The starting design was a 69-residue minibinder that laid its first helix across the strands of its target, an IS110 family transposase from Cellvibrionaceae (possibly a single domain of it).

Target sequence: MNTTTAAHIDRSERNVGIDIGKSTLDVCIFELDVYLQYPNTTEGIRELIKKLSRYNLTRILVEATGGYERGLVEVCAEKELPVIIVQPT

Starting design: QENFGLPDLEETGFNEDETLYTVIKIMKIILKVERRLEEDPESEELRRIKAMLERKLAHFERVYAELLQ

Computed backbone of the complex, before any changes:
């Protein structure tokens, strides 16, 4: 499996990409090659945020998904986490 | 999901955040394909899909590196 090239990774950063589905949150911490999955529920979001609190987060990148992202985005905003909503492709 | 919701190789104009999100998305899909290949190692279709995803990953990693310069 190909991995990201080390020459272009700023190891001081923690960029989190979250793929938000109806029932699941698929999470990657880019610089660490860490992959996690949580349910897209109030409790799953809470557990994800607890896990992420271990890191100094640079950005949390999410794509708008027709409303399924609202729960996560609201909690991130409440906790002043650096969420960025990217344009759908 | 025929194209996995991924951009074509010829699409341009992506900013740094969009490109990084795309790279991360491809990495997650490759992981899922690799797990399926562990259960069905002889699948030509899964191998073809993985090869296509690896080409997309290499392309967008290059785009990301260029944007950081």
């Amino acid at each position: 499996m190909n991995t990201t090239t080390a020459a272009h990774i700023d190891r001081s950063e923690r960029n989190v990409g979250i793929d938000i589905g109806k029932s699941t949150l698929d999470v990657c911490i880019f610089e660490l090659d860490v992959y996690l999955q949580y349910p897209n529920t109030t409790e799953g979001i809470r557990e994800l945020i607890k896990k992420l609190s271990r890191y100094n987060l640079t950005r949390i990148l999410v794509e708008a998904t027709g409303g399924y992202e609202r729960g996560l985005v609201e909690v991130c905003a409440e906790k002043e986490l650096p969420v960025i909503i990217v344009q759908p492709t | 999901q025929e194209n996995f919701g991924l951009p074509d190789l010829e699409e341009t104009g992506f900013n740094e955040d969009e490109t990084l999100y795309t790279v991360i998305k491809i990495m997650k899909i490759i992981l899922k394909v690799e797990r399926r290949l562990e259960e069905d190692p002889e699948s030509e279709e899964l191998r073809r899909i993985k090869a296509m995803l690896e080409r997309k990953l290499a392309h967008f990693e290059r785009v990301y590196a260029e944007l950081l310069q």

In that helix, L20, V23, I24 and M27 gathered around target F30, while Y21 lay against target L61 and V86. Salt bridges joined binder E16 and D17 to target R59, binder K25 to target E63, and binder K32 to target D26. The structures and binding effects described here are a prediction model's presumably reasonable guesses, and none was measured. Each round mutated the working design, the best binder up to that point.

## Round 1: E61V

E61V replaced a glutamate in the binder's second helix that only grazed target T4 and T5. Predicted binding was far weaker, and the starting design was kept. The model could not place the variant with confidence, a larger effect than such faint contacts explain.

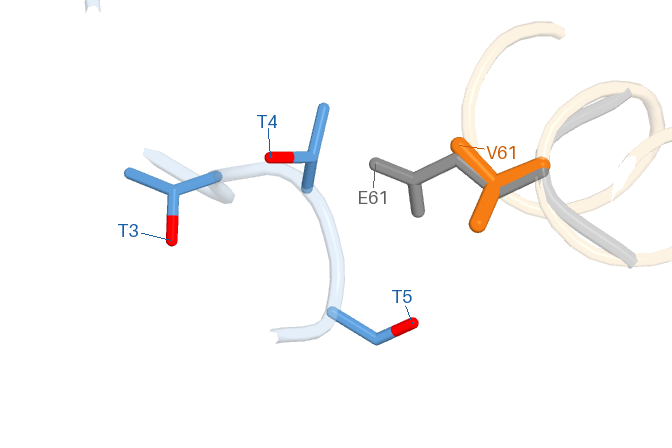
E61V laid onto the earlier pose, with the old side chain gray, the new one orange and target T3, T4 and T5 blue. Only one of the repeated predictions is pictured each time, with dashes for its possible hydrogen bonds; only those that persist from model to model count as bonds in the text.

## Round 2: E61H

E61H put an imidazole ring at the same position, beside target T4 and T5. The calculation strongly disfavored it, and it was dropped. Again no reliable binding arrangement emerged. Both replacements removed a negative charge, which may have mattered to the binder's own fold.

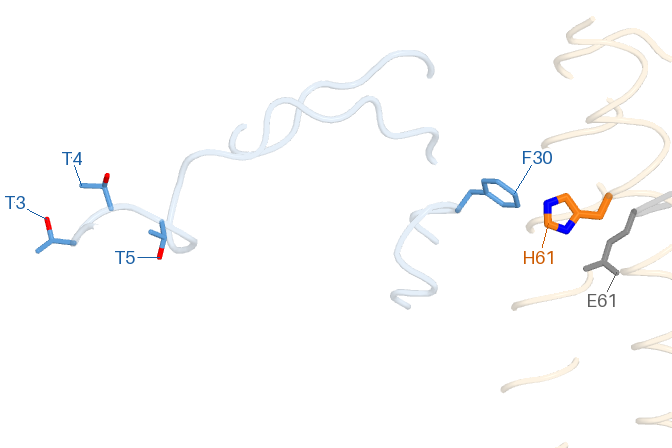
E61H with target T3, T4, T5 and F30.

## Round 3: I24M

I24M changed a residue in the middle of the first helix that rested on target G17, C28 and F30. Computed binding went up sharply, and this became the working design. Methionine kept those contacts and also reached target N15 and V16, although binder K28 lost a hydrogen bond to the backbone of target G17. The longer, flexible chain probably fitted this shallow surface better than isoleucine, at least with the neighbors it then had.

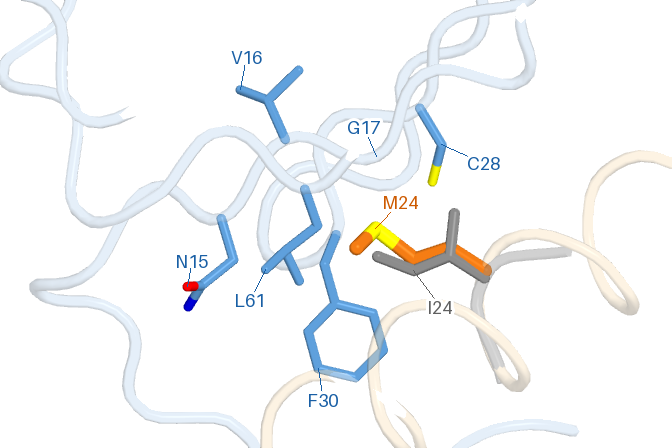
I24M with target N15, V16, G17, C28 and F30.

## Round 4: L20S

Binder L20 sat among target N15, F30 and L61, and L20S made it small and polar. By the model, the variant was much less likely to bind, so leucine stayed. No convincing complex formed, presumably because serine could not cover the hydrophobic patch between target F30 and L61.

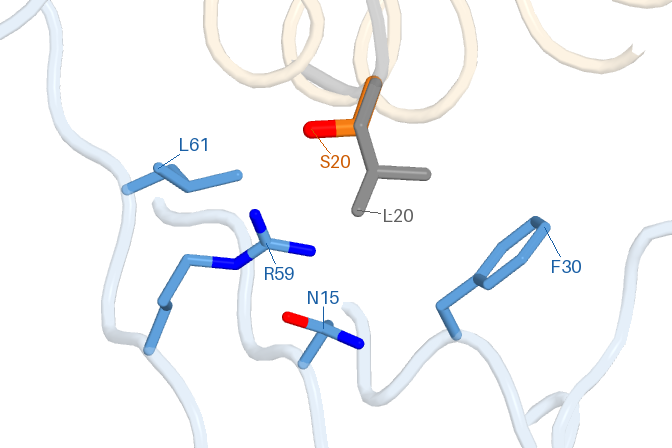
L20S laid onto the earlier pose, with target N15, F30, R59 and L61.

## Round 5: E61N

In the working design, E61 now lay against target T4 and hydrogen-bonded to its backbone. E61N substituted a shorter, neutral amide. It was expected to hurt badly and was set aside. The binder's placement became uncertain, as with valine and histidine, suggesting that polarity could not replace glutamate's charge or reach.

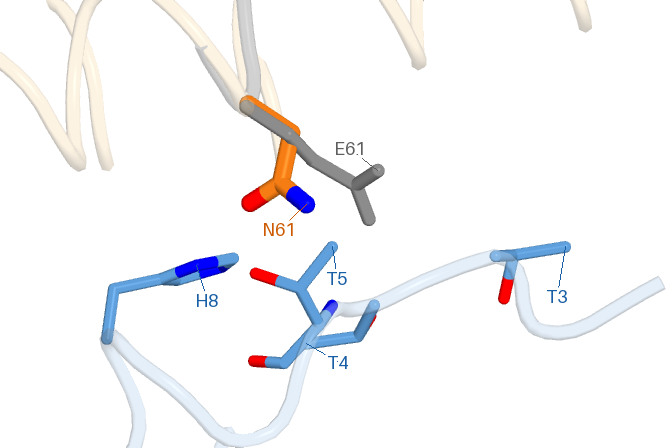
E61N laid onto the earlier pose, with target T3, T4, T5 and H8.

## Round 6: V23W

V23W greatly enlarged a first-helix residue that had only brushed target F30. Predicted binding was much weaker, and valine was retained. The binder shifted, with W23 against target N15, F30, R59 and L61. That was largely the patch held by binder L20, so the indole may have displaced a better arrangement.

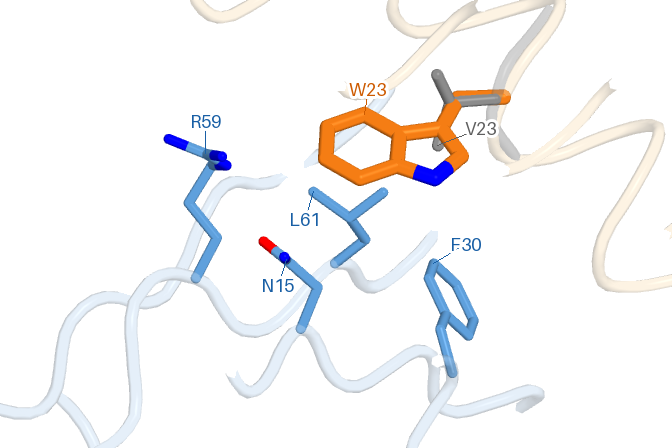
V23W with the old binder laid onto the new pose, beside target N15, F30, R59 and L61.

## Round 7: P7S

P7S altered the loop ahead of the first helix, where proline made marginal contact with target T89. Computed binding fell steeply, and the mutation was discarded. The variant found no dependable position on the target. The contact hardly accounts for this, though proline's rigidity may have organized the loop.

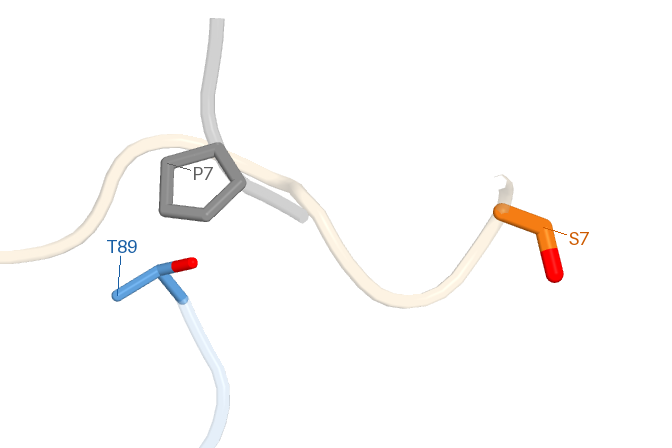
P7S laid onto the earlier pose, near target T89.

## Round 8: Y21N

Y21N removed a first-helix ring that spanned target L61, V62, E63 and V86. This was heavily disfavored by the calculation, and tyrosine stayed. The model no longer settled on a complex, probably because asparagine offered too little surface to cover these strands.

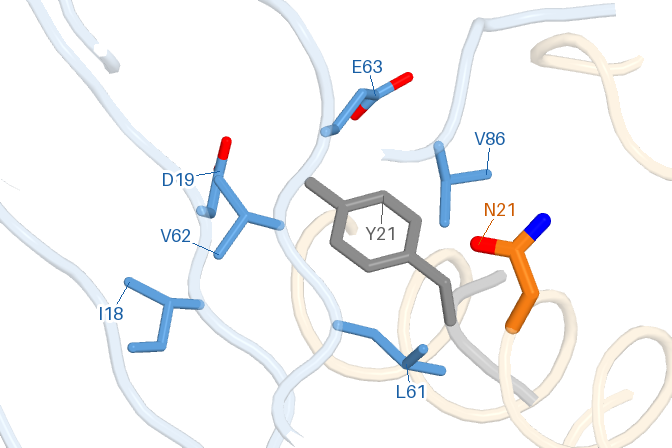
Y21N with target L61, V62, E63 and V86.

## Round 9: K28L

Binder K28 lay along target D26, C28 and Y35, and K28L exchanged it for an uncharged, hydrophobic residue. The model judged the variant far less likely to bind, and it was not kept. The binder sat differently, with L28 against target G17, L61, E63 and V86, much of the area formerly under binder Y21. Leucine's shape may have suited that patch better than the original site.

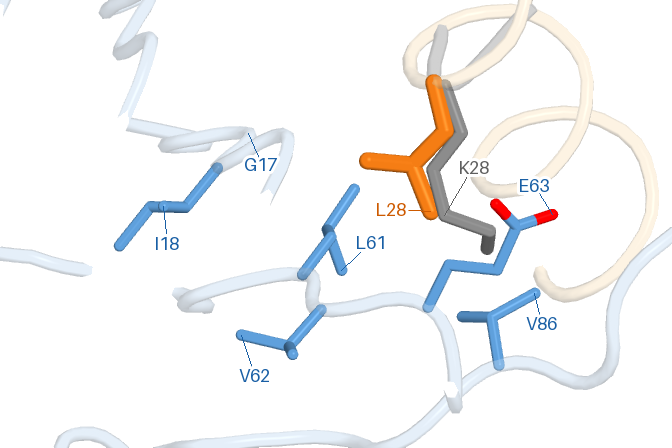
K28L with the old binder laid onto the new pose, beside target G17, L61, E63 and V86.

## Round 10: L31H

Farther along the first helix, L31H changed a leucine that leaned on target Y35. Predicted binding was stronger, and the mutation joined I24M in the working design. Histidine touched the same tyrosine, so no new partner explained the gain. An aromatic ring may simply have met another ring more favorably.

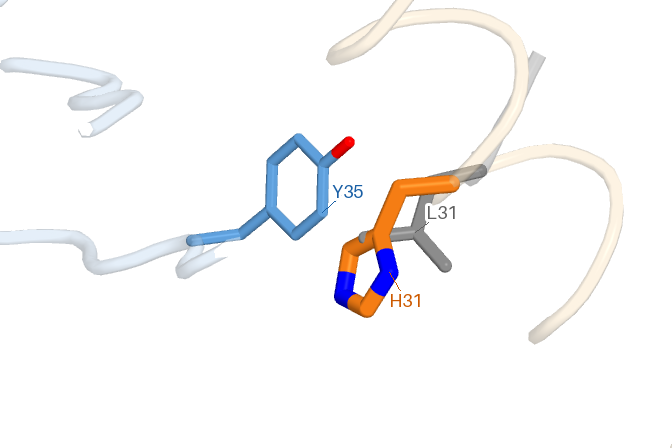
L31H beside target Y35.

## Round 11: K28I

K28I replaced the lysine, now touching target D26, V27, C28 and Y35, with a β-branched residue. The calculation favored it, and it was carried forward. Isoleucine kept the same partners. Binder M27 traded target Y35 for C28 and D33, binder H31 gained a hydrogen bond to target D33, and binder D17 left target I84. Branching close to the backbone may have fitted here where leucine did not, although leucine had been tried before L31H was present.

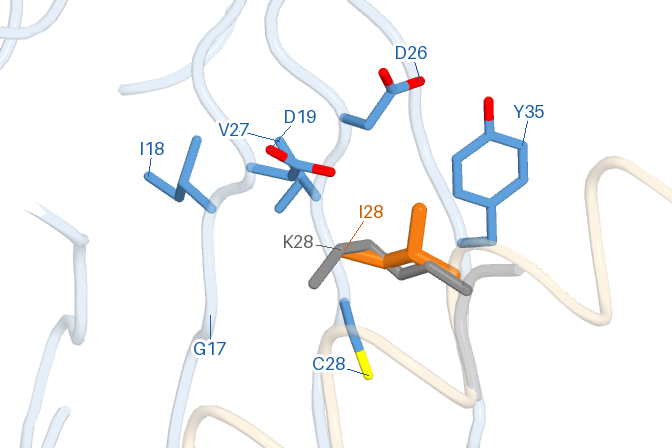
K28I with target D26, V27, C28 and Y35.

## Round 12: E18M and Y21H

E18M changed a residue that skimmed target V86, while Y21H shrank the ring lying over target L61, V62, E63 and V86. Computed binding was about the same, and neither was adopted. M18 settled against target V86, and H21 lost target E63 but hydrogen-bonded to the backbone of target I18. Among other shifts, binder E16 and D17 lost their salt bridges to target R59. Gains and losses may have balanced, but the mutations' separate effects were unknown.

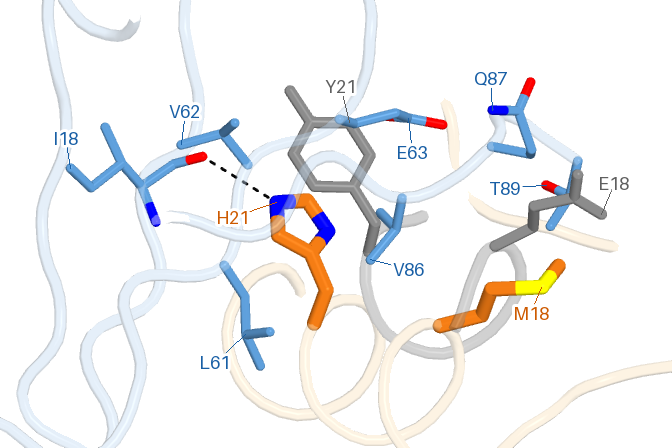
E18M and Y21H with target I18, L61, V62, E63 and V86.

## Round 13: M24V

M24V shortened the methionine that covered target N15, V16, G17, C28 and F30. Predicted binding hardly moved, and methionine stayed. Valine gave up target N15 and V16, while binder D17 regained target I84. Methionine's extra reach thus seemed dispensable by now, perhaps because the changes at binder positions 28 and 31 had steadied the interface.

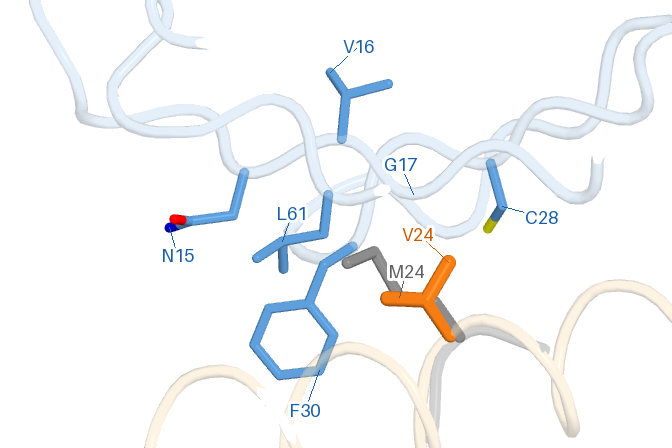
M24V with target N15, V16, G17, C28 and F30.

## Round 14: D17E

D17E lengthened an acid early in the first helix that paired with target R59 and touched target L61. The calculation was essentially indifferent, so aspartate remained. Glutamate preserved both interactions and added target I84, suggesting room for either length.

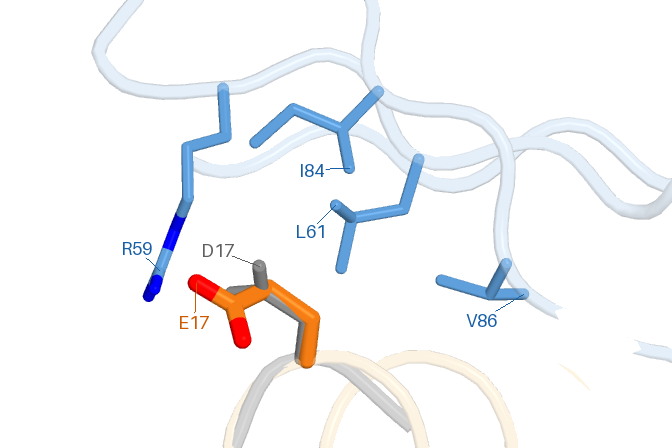
D17E with target R59, L61, I84 and V86.

## Round 15: E16Q

E16Q neutralized the binder's other salt-bridge partner for target R59. By the model, the variant was about as likely to bind, and the working design stood. Glutamine hydrogen-bonded to the arginine instead, which probably sufficed with binder D17 still supplying a charge.

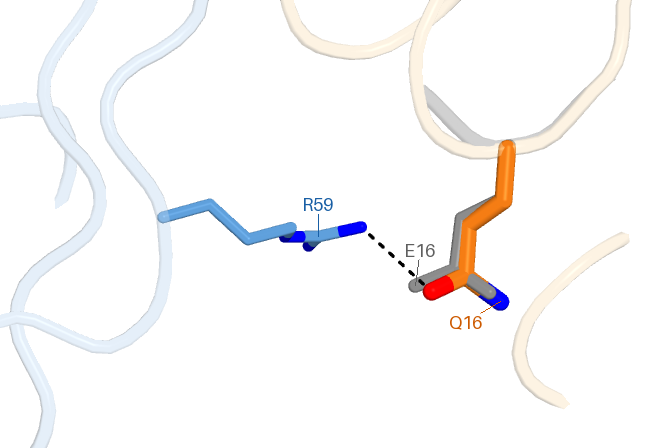
E16Q beside target R59.

## Round 16: I28T

I28T put a smaller, more polar residue where isoleucine met target D26, V27, C28 and Y35. It was expected neither to help nor to hurt appreciably, and isoleucine was kept. Threonine held only target D26 and Y35, while binder E61 picked up target T3. Since threonine is also β-branched, shape may have counted for more than hydrophobicity.

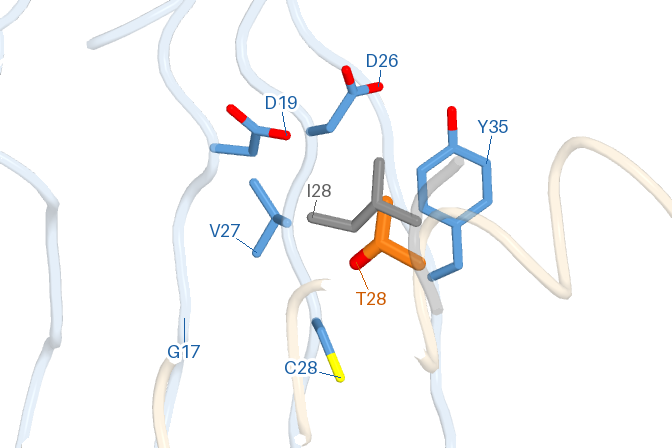
I28T with target D26, V27, C28 and Y35.

## Round 17: L20D

L20D brought a charge into leucine's place among target N15, F30 and L61. Computed binding went far down, and the variant was rejected. Aspartate left that patch for a salt bridge with target R59. Binder E16 lost its own bridge to that arginine, and Y64 of the binder's second helix lost target F30 and R59. As with serine, the likely cost was uncovered hydrophobic surface.

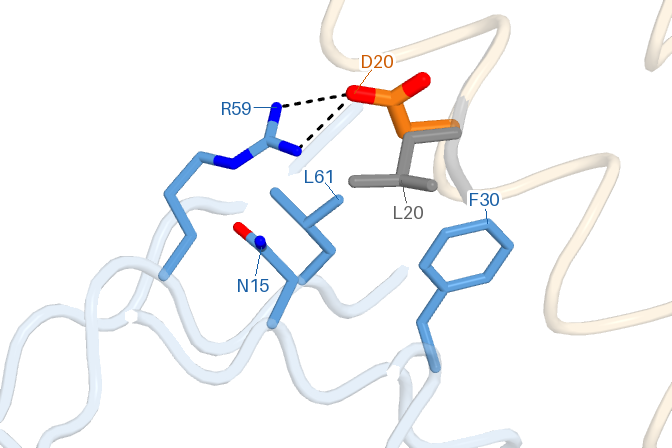
L20D with target N15, F30, R59 and L61.

## Round 18: T22I and H31W

T22I changed a first-helix residue with no consistent target partner, and H31W enlarged the ring that touched target Y35 and hydrogen-bonded to target D33. Together they were expected to help, and both entered the working design. I22 reached target T89, while W31 stayed on target Y35 without the hydrogen bond. Nearby, binder M27 moved from target D33 to Y35, and binder K32 left that tyrosine. Added nonpolar contact was a plausible cause, but neither mutation could be credited alone.

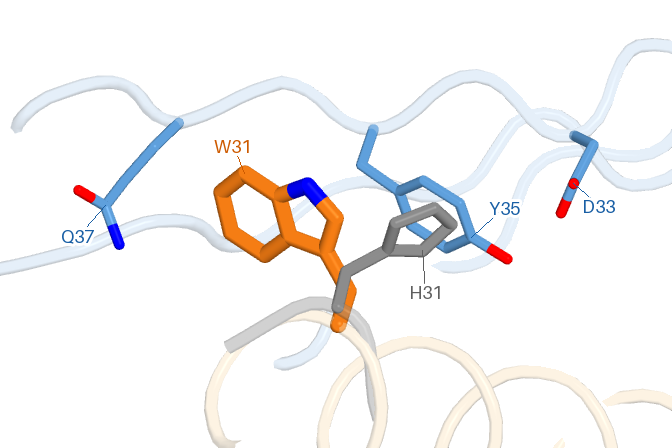
H31W with target D33, Y35 and Q37.

## Round 19: D17E and L20F

D17E extended the aspartate that bridged to target R59 and touched target L61 and I84, while L20F placed a ring in leucine's site at target N15, F30 and L61. Predicted binding was little changed, and the pair was not adopted. F20 kept leucine's partners and added target R59, whereas E17 retained only target I84. A larger hydrophobic residue at binder position 20 seemed tolerable, at least in this pairing.

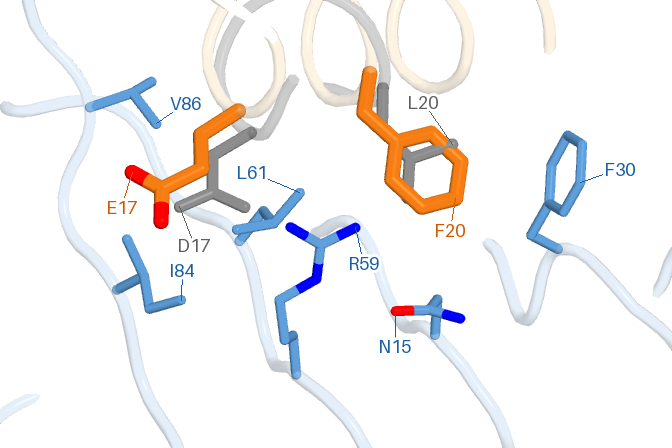
D17E and L20F with target N15, F30, R59, L61 and I84.

## The final design and what the predictions favored

The best design overall came from round 18 and differed from the start by T22I, I24M, K28I and L31W. Its predicted binding was far stronger, and its interface was modelled with confidence.

Final design: QENFGLPDLEETGFNEDETLYIVMKIMIIIWKVERRLEEDPESEELRRIKAMLERKLAHFERVYAELLQ

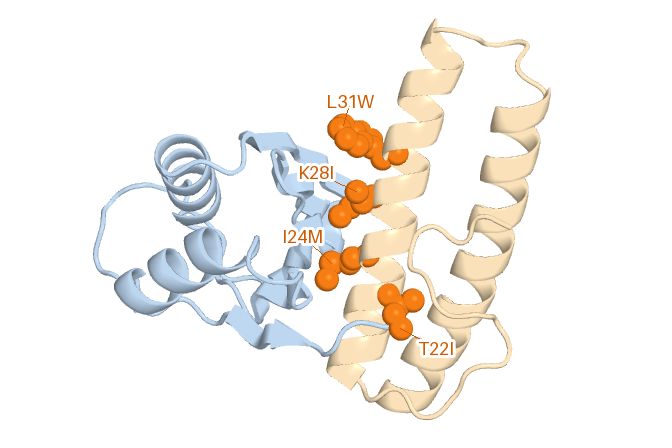
The final complex, with the target pale blue, the binder pale orange and the side chains that differ from the start as orange spheres.

The predictions favored a helix presenting a largely nonpolar face to the target's strands and F30. Binder position 20 called for a sizeable hydrophobic residue between target F30 and L61, and position 21 apparently for a ring over target L61 and V86. Methionine was preferred to isoleucine at binder position 24, though valine later served as well. Position 28 suited β-branched isoleucine or threonine. Position 31 suited an aromatic ring against target Y35, with the best result from tryptophan alongside isoleucine at 22. At the edge, the binder's acids facing target R59 each tolerated a conservative change.

The calculations argued against small polar or acidic residues at binder position 20, asparagine at 21, and tryptophan at 23 or leucine at 28, both of which moved the binder. They also favored leaving binder P7 and E61 alone, since every replacement tried there sharply weakened predicted binding despite their sparse contact with the target.